# Side-chain replacements in a minibinder against a UspA domain protein

The starting design is a 78-residue, four-helix minibinder that lays its second helix along a UspA domain-containing protein from Gammaproteobacteria.

Target: MYNKILLPIDLNHKQSWNKALPTALNFCQTYNASLHVIMVLPDFGLPLVGGFFPKEYADKAKKTMTDNLREFVKENVPKDVKVQRIVADGKAYEAILRVAKKIDVDLIIMASHKRKRLEDYLLGTNALRVVQQSKRSVMIVR

Starting binder: SRPDEIMELIIEELKRLPAEELRRYVGFLQVFIKHMEEDGGKADPDSVRRLRRIFRVGVEALEEKGADELEKFYAFLQ

Predicted complex (target, then binder):
Amino acid sequence: MYNKILLPIDLNHKQSWNKALPTALNFCQTYNASLHVIMVLPDFGLPLVGGFFPKEYADKAKKTMTDNLREFVKENVPKDVKVQRIVADGKAYEAILRVAKKIDVDLIIMASHKRKRLEDYLLGTNALRVVQQSKRSVMIVR
Amino acid sequence: SRPDEIMELIIEELKRLPAEELRRYVGFLQVFIKHMEEDGGKADPDSVRRLRRIFRVGVEALEEKGADELEKFYAFLQ
Repeated sequence: MYNKILLPIDLNHKQSWNKALPTALNFCQTYNASLHVIMVLPDFGLPLVGGFFPKEYADKAKKTMTDNLREFVKENVPKDVKVQRIVADGKAYEAILRVAKKIDVDLIIMASHKRKRLEDYLLGTNALRVVQQSKRSVMIVR
Repeated sequence: SRPDEIMELIIEELKRLPAEELRRYVGFLQVFIKHMEEDGGKADPDSVRRLRRIFRVGVEALEEKGADELEKFYAFLQ
């Protein structure tokens, strides 16, 4: 039984959600679970980019991406599914793990990348790192 | 110059990123640059020029990781 489902997505990469979102919705409707959609933005405050990216435009870009997530959820999540939109910053797998713990999700449903390189199969993907480090159930949608 | 040196360091870090992280960075950077360009000329032209170069190198790095990765990125933008 699942009550809280975390769905990481990348709005710039349709394969991150084209199969994972319908799967998560089916689980939410089957188990009457809430859907928690997380989008992770890169952290321009990292040492190499801090003063190079003016905060005013970073804030505007974050607002645009947040609005895009709101529209995405409006268009793609049925009204009978309880949904929360989450915008986080930093490395995707770290933010996913942090948020999953904070809101105490039962299940993380996330896409697998199409693999053209051996290194993507072994250790380089956010999905692999989440599976390796999560104490919560993880479902990889291929 | 110092800004040029910082730009080159950013470029080198972008090239090391996995495709997933690079896609997120490049996508967000595109939105960032668009806001600077649409600010009625108030954004520093040298900053815009440097960010555009970083963006182009990021896109080229995505292409080097595979045409499929780049195609996925551009398909979303359509």

The middle of that helix, including F28 and F32, meets a largely nonpolar target surface, while its first residues reach target N126. Helices 1 and 3 gather around target F52, and helix 4 lies near target N12. All structures and binding effects here come from computation, not measurement.

Trial 1. Binder I10 rests on target F52 and F53, while binder E13 has no lasting contact. With I10→E/E13→W, would the predicted complex be more or less stable? Result: About equally stable, so the starting design stays. E10 hydrogen-bonds to the target backbone at G45 and L46, and W13 meets target F44 and G45. These gains may offset the lost packing on the two phenylalanines.

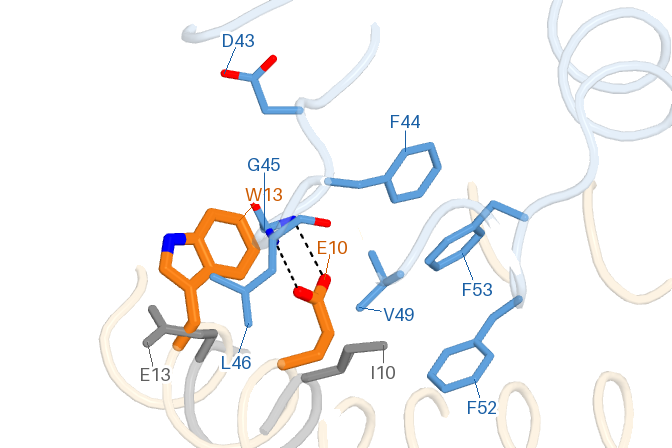
I10→E/E13→W near target F44, G45, L46, F52 and F53, with old side chains gray, new ones orange and target residues blue. Each close-up shows one of several predicted models, with close polar atoms joined by dashes; some don't hold up in repeat predictions, and the text doesn't count them.

Trial 2. Binder E20 hydrogen-bonds to target N126. Binder H35 lies on target K60 and A61, bonding to the K60 backbone and to T64. Is E20→D/H35→L predicted to bind more strongly or more weakly? Result: More weakly. D20 misses the N126 backbone, and L35 keeps the packing but cannot form histidine's hydrogen bonds. Either loss could be responsible.

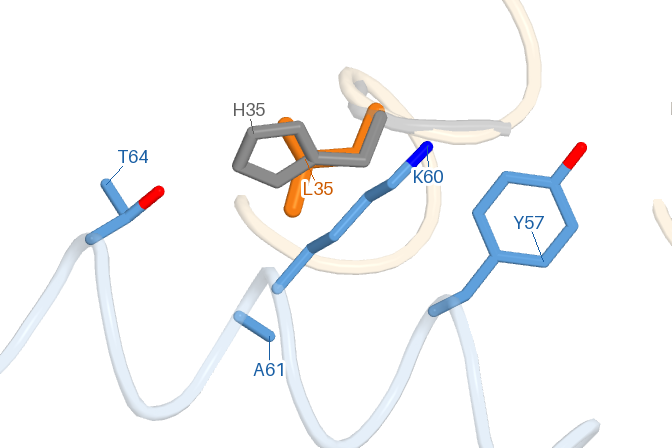
H35→L beside target Y57, K60, A61 and T64.

Trial 3. Binder M7 grazes target F52, and binder E20 holds both the side chain and backbone of target N126. What is the predicted binding outcome of M7→L/E20→Q? Result: A large reduction. L7 settles on F52, and Q20 bonds to target H113 and N126 but loses the backbone bond. The salt bridge from binder D39 to target K60 also disappears. Position 20 may need a carboxylate, a stronger hydrogen-bond acceptor than an amide, though neither replacement is isolated.

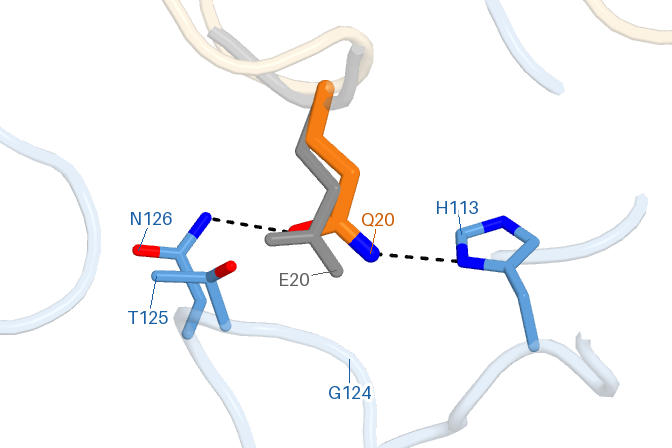
E20→Q beside target H113, T125 and N126.

Trial 4. Binder L29 touches target F44, and binder R50 touches target F52. Does L29→K/R50→D cost any predicted binding? Result: Yes, a great deal. The binder can no longer be placed reliably, so its contacts are unknown. Putting new charged groups against aromatic rings is a plausible cause.

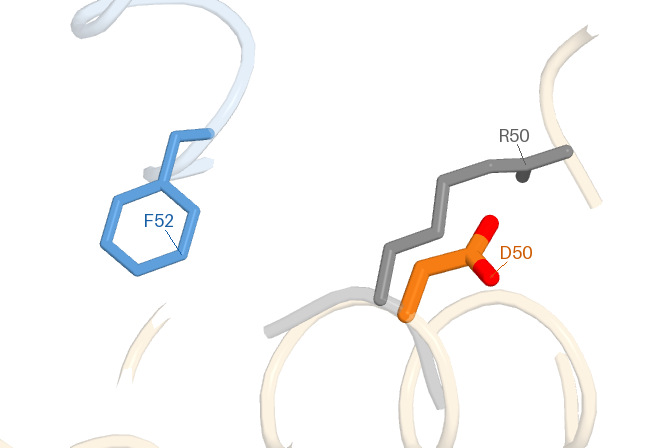
R50→D beside target F52.

Trial 5. Binder E20 bonds to target N126, and F76 in helix 4 rests on target L11 and N12. Would E20→D/F76→L make the modelled complex more or less stable? Result: About equally stable. L76 makes no lasting contact, but this time D20 keeps both bonds to N126. The shorter acid seems tolerable, which casts suspicion on H35→L in trial 2.

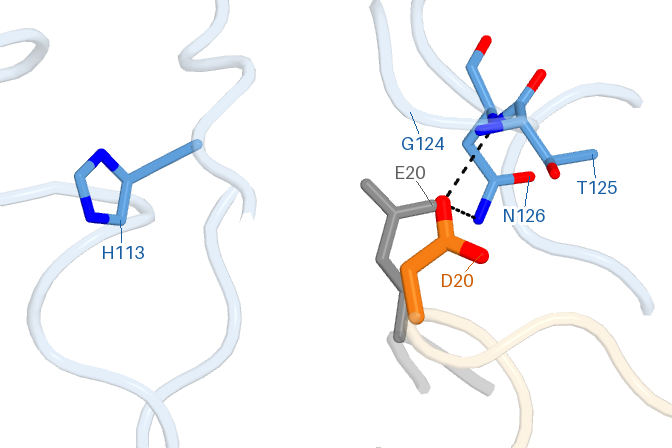
E20→D beside target H113, T125 and N126.

Trial 6. Binder V31 touches target A61 and T64, one turn from binder H35 and its two hydrogen bonds. Is V31→T/H35→V predicted to be a stronger or weaker binder? Result: Weaker. T31 additionally reaches target M65 and V35 reaches target Y57, but the histidine's bonds are gone. Extra packing apparently does not make up for them, and a more polar position 31 may also hurt.

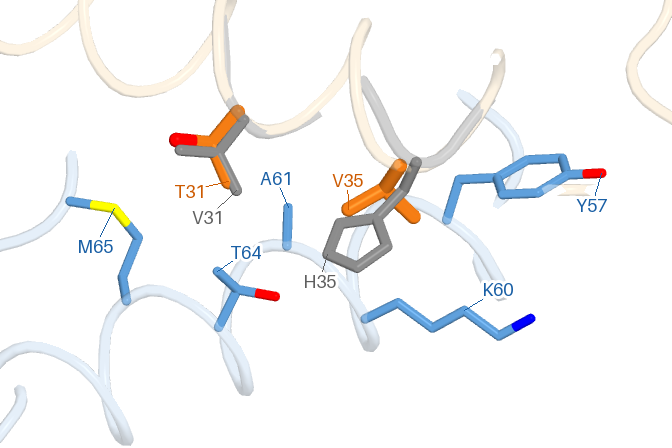
V31→T/H35→V beside target Y57, K60, A61, T64 and M65.

Trial 7. Binder R23 lies against and hydrogen-bonds to target H13, while binder V31 sits on target A61 and T64. What does R23→Q/V31→I do to computed binding? Result: A reduction. I31 adds target M65, but Q23 only brushes target H13 and H113. Losing arginine's reach may be the cost, although the bulkier isoleucine could contribute.

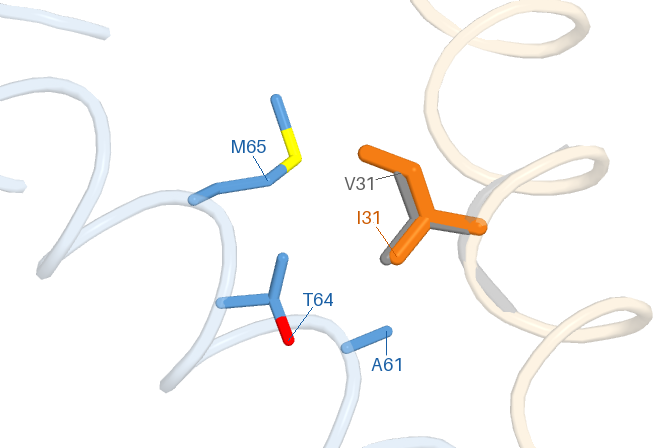
V31→I beside target A61, T64 and M65.

Trial 8. Binder F32 nestles among target F44, F53, P54, Y57 and A58, and binder F73 touches target N12. Does F32→R/F73→E cost any predicted binding? Result: Yes, the loss is large. No dependable arrangement of the complex emerges. The likeliest reason is that arginine brings a charge into a nonpolar pocket, but E73 may share the blame.

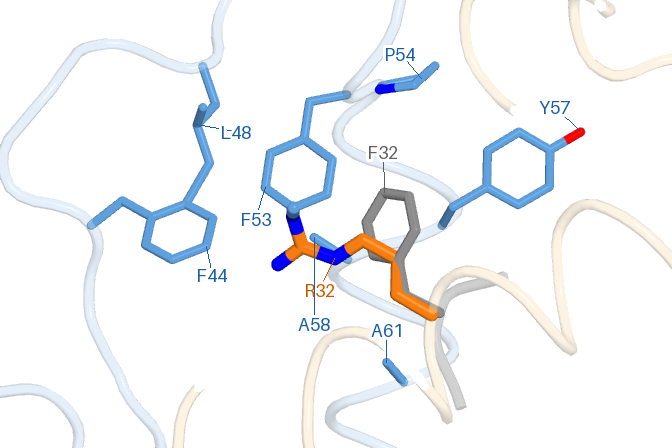
F32→R among target F44, F53, P54, Y57 and A58.

Trial 9. Binder R24 bonds to the target backbone at V40 and G90, and binder F76 touches target L11 and N12. With R24→H/F76→H, would the predicted complex be more or less stable? Result: More stable, and this replaces the start as the best design so far. H24 rests on target D10, while H76 has no steady partner. Elsewhere, binder D68 gains hydrogen bonds to target H13 and Q15, so the benefit may be indirect.

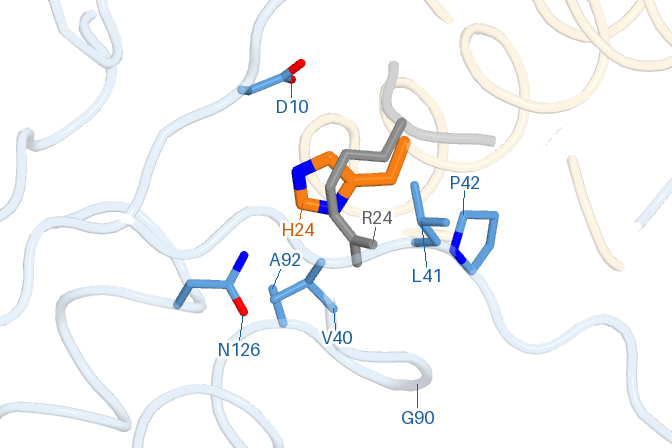
R24→H beside target D10, V40 and G90.

Trial 10. Binder Y25 touches target F44, and L51 in helix 3 touches target F52 and F53. Is Y25→H/L51→F predicted to be a stronger or weaker binder than the best design so far? Result: Stronger, and both replacements carry forward. H25 contacts target P42 as well as F44, F51 extends to target P54, and binder F28 gains target F53 and A58. Together the pair probably fits this surface of aromatic rings and prolines more snugly.

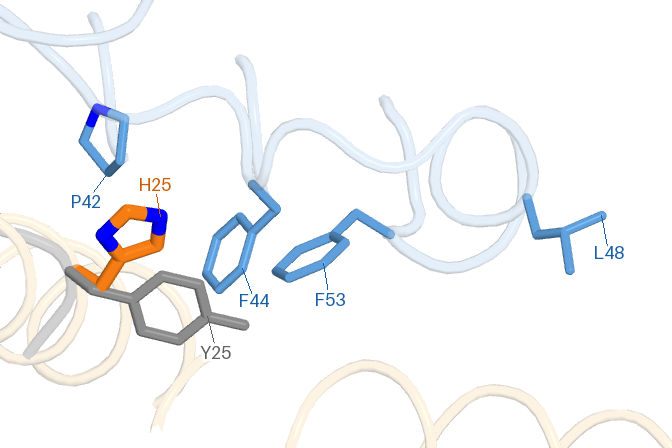
Y25→H beside target P42, F44, L48 and F53.

Trial 11. Binder E69, in a loop, has no lasting contact, and binder F73 now lies on target L118. What is the predicted binding outcome of E69→L/F73→W? Result: No meaningful shift, so neither is kept. L69 stays unengaged, and W73 meets target N12. This edge of the interface seems to gain little from added nonpolar bulk.

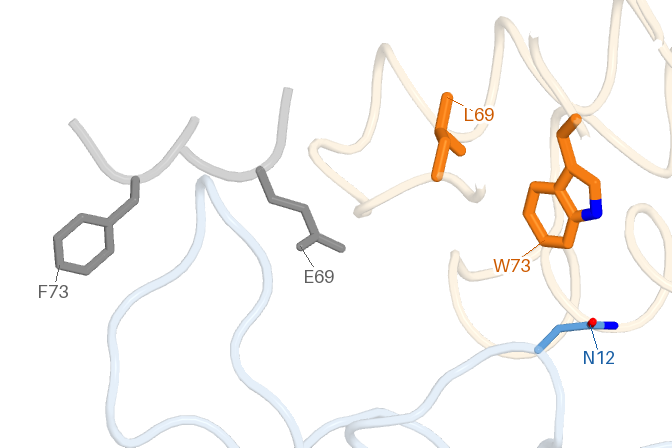
E69→L/F73→W near target N12, with the old binder overlaid on the new pose.

Trial 12. Binder F32 fills the pocket of target F53, P54, Y57 and A58, and binder H35 bonds to target K60 and T64. Does F32→V/H35→M cost any computed binding? Result: Yes, much is lost. The binder's placement becomes uncertain. Valine is probably too small for the pocket, and methionine is a poor substitute for histidine's hydrogen bonding.

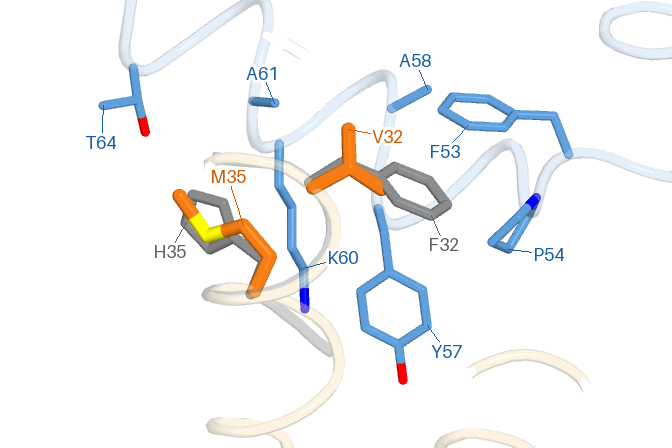
F32→V/H35→M beside target F53, Y57, K60 and T64.

Trial 13. Binder H35 bridges target K60 and T64, and binder L70 touches target K116. Would H35→L/L70→I leave the modelled complex more or less stable? Result: Less stable. L35 rests on target K60 and A61 without hydrogen bonds, and I70 loses steady contact. The resemblance to trial 2 suggests that those bonds matter.

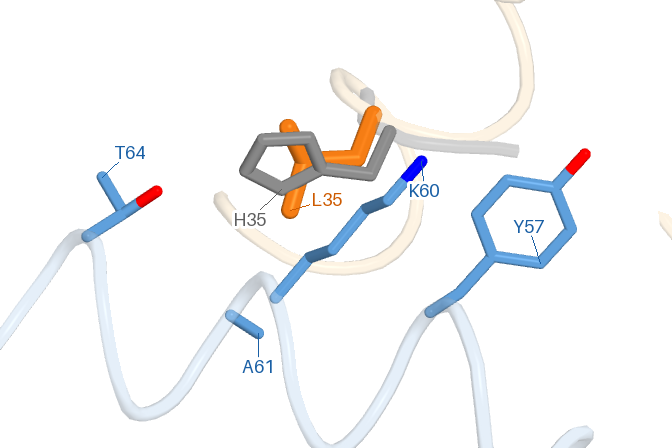
H35→L beside target Y57, K60, A61 and T64.

Trial 14. Binder P3 skims target F52, and binder H24 now hydrogen-bonds to target D10. Is P3→Y/H24→R predicted to bind more strongly or more weakly? Result: Neither, and the best design so far stands. Y3 leans on F52, while R24 trades D10 for the target backbone at V40 and G90, possibly an even exchange.

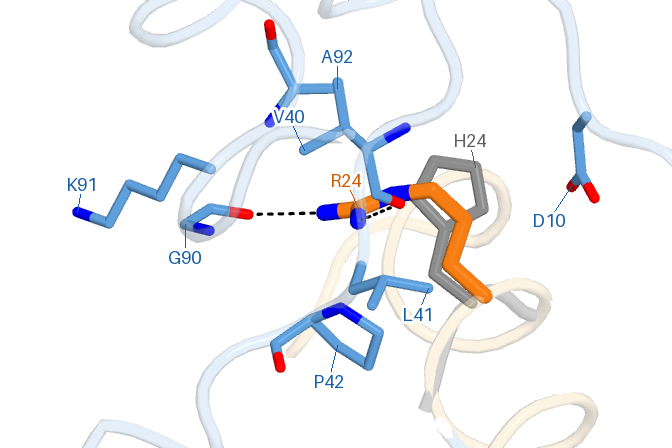
H24→R beside target D10, V40, G90 and A92.

Trial 15. Binder R23 lies on target H13, near the like-charged target R115, and binder H35 engages target K60, A61 and T64. What does R23→F/H35→R do to predicted binding? Result: A large reduction. F23 contacts target H13 and H113. R35 still bonds to T64 but loses A61 and the K60 backbone bond. Arginine may be too long here, or repelled by that lysine, though F23 could also contribute.

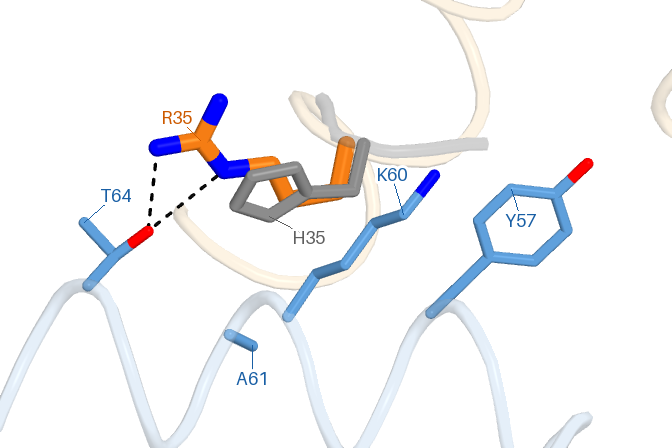
H35→R beside target Y57, K60, A61 and T64.

Trial 16. In binder helix 3, I54 rests on target F52 and L62 grazes target R115. Does I54→M/L62→I cost any predicted binding? Result: Yes, a great deal. M54 still touches F52, and I62 has no steady partner, which hardly explains so large a loss. Binder E20 loses target G124 and T125, so altered helix packing may be shifting the interface.

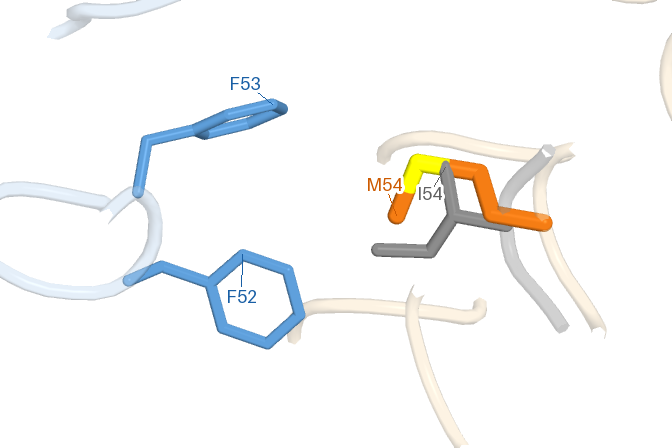
I54→M beside target F52 and F53.

Trial 17. Binder H24 bonds to target D10, and binder H76 has no lasting contact. With H24→R/H76→F, would the predicted complex be more or less stable? Result: More stable, and both are kept. R24 lies on target A92, F76 remains unengaged, and binder K72 gains a hydrogen bond to target N12. This undoes trial 9, and the contacts do not explain why both directions help. The effect may depend on H25 and F51, which arrive in between.

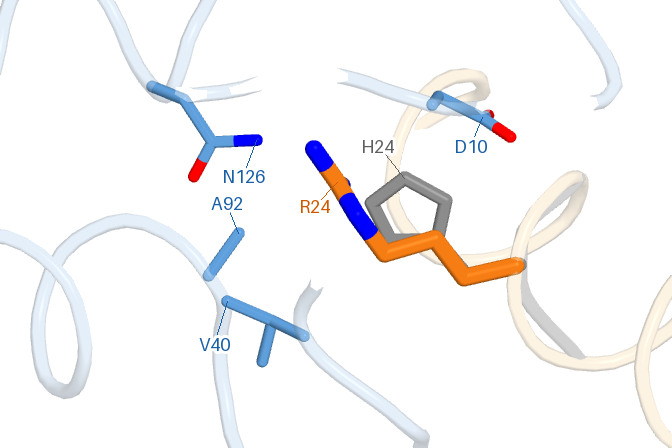
H24→R beside target D10, V40, A92 and N126.

The best design overall comes from trial 17. It differs from the start only by Y25→H/L51→F, yet is predicted to bind far better, with a confidently modelled interface.

Final binder: SRPDEIMELIIEELKRLPAEELRRHVGFLQVFIKHMEEDGGKADPDSVRRFRRIFRVGVEALEEKGADELEKFYAFLQ

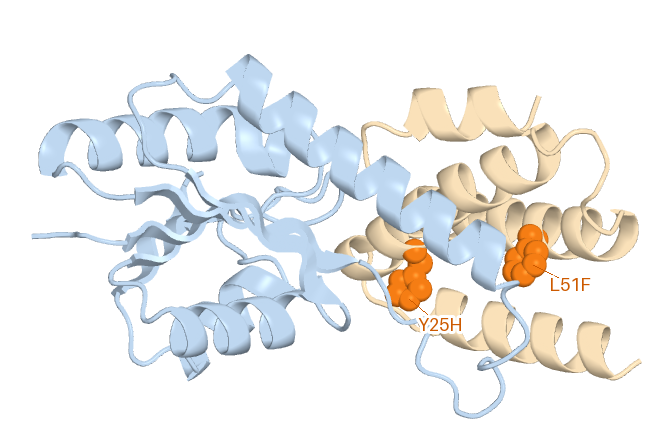
The final complex, with the target pale blue, the binder pale orange and the Y25→H/L51→F side chains as orange spheres.

The predictions favor a binder whose second helix carries the interface, with F28, L29, V31 and F32 covering the target's nonpolar surface around F44, F53 and A61. Histidine at binder position 25 and phenylalanine at 51 are favored as a pair. Polar anchors flank this core: an acid at binder position 20 for target N126, probably arginine at 23 for target H13, and histidine at 35 for target K60 and T64. Binder positions 24, 69, 73 and 76 accept more than one side chain.

Because the replacements come in pairs, individual blame remains an inference. Still, the predictions argue against replacing binder H35, neutralizing position 20, shrinking or charging 32, and introducing K29 with D50. Even the mild-looking I54→M/L62→I in helix 3 is best avoided.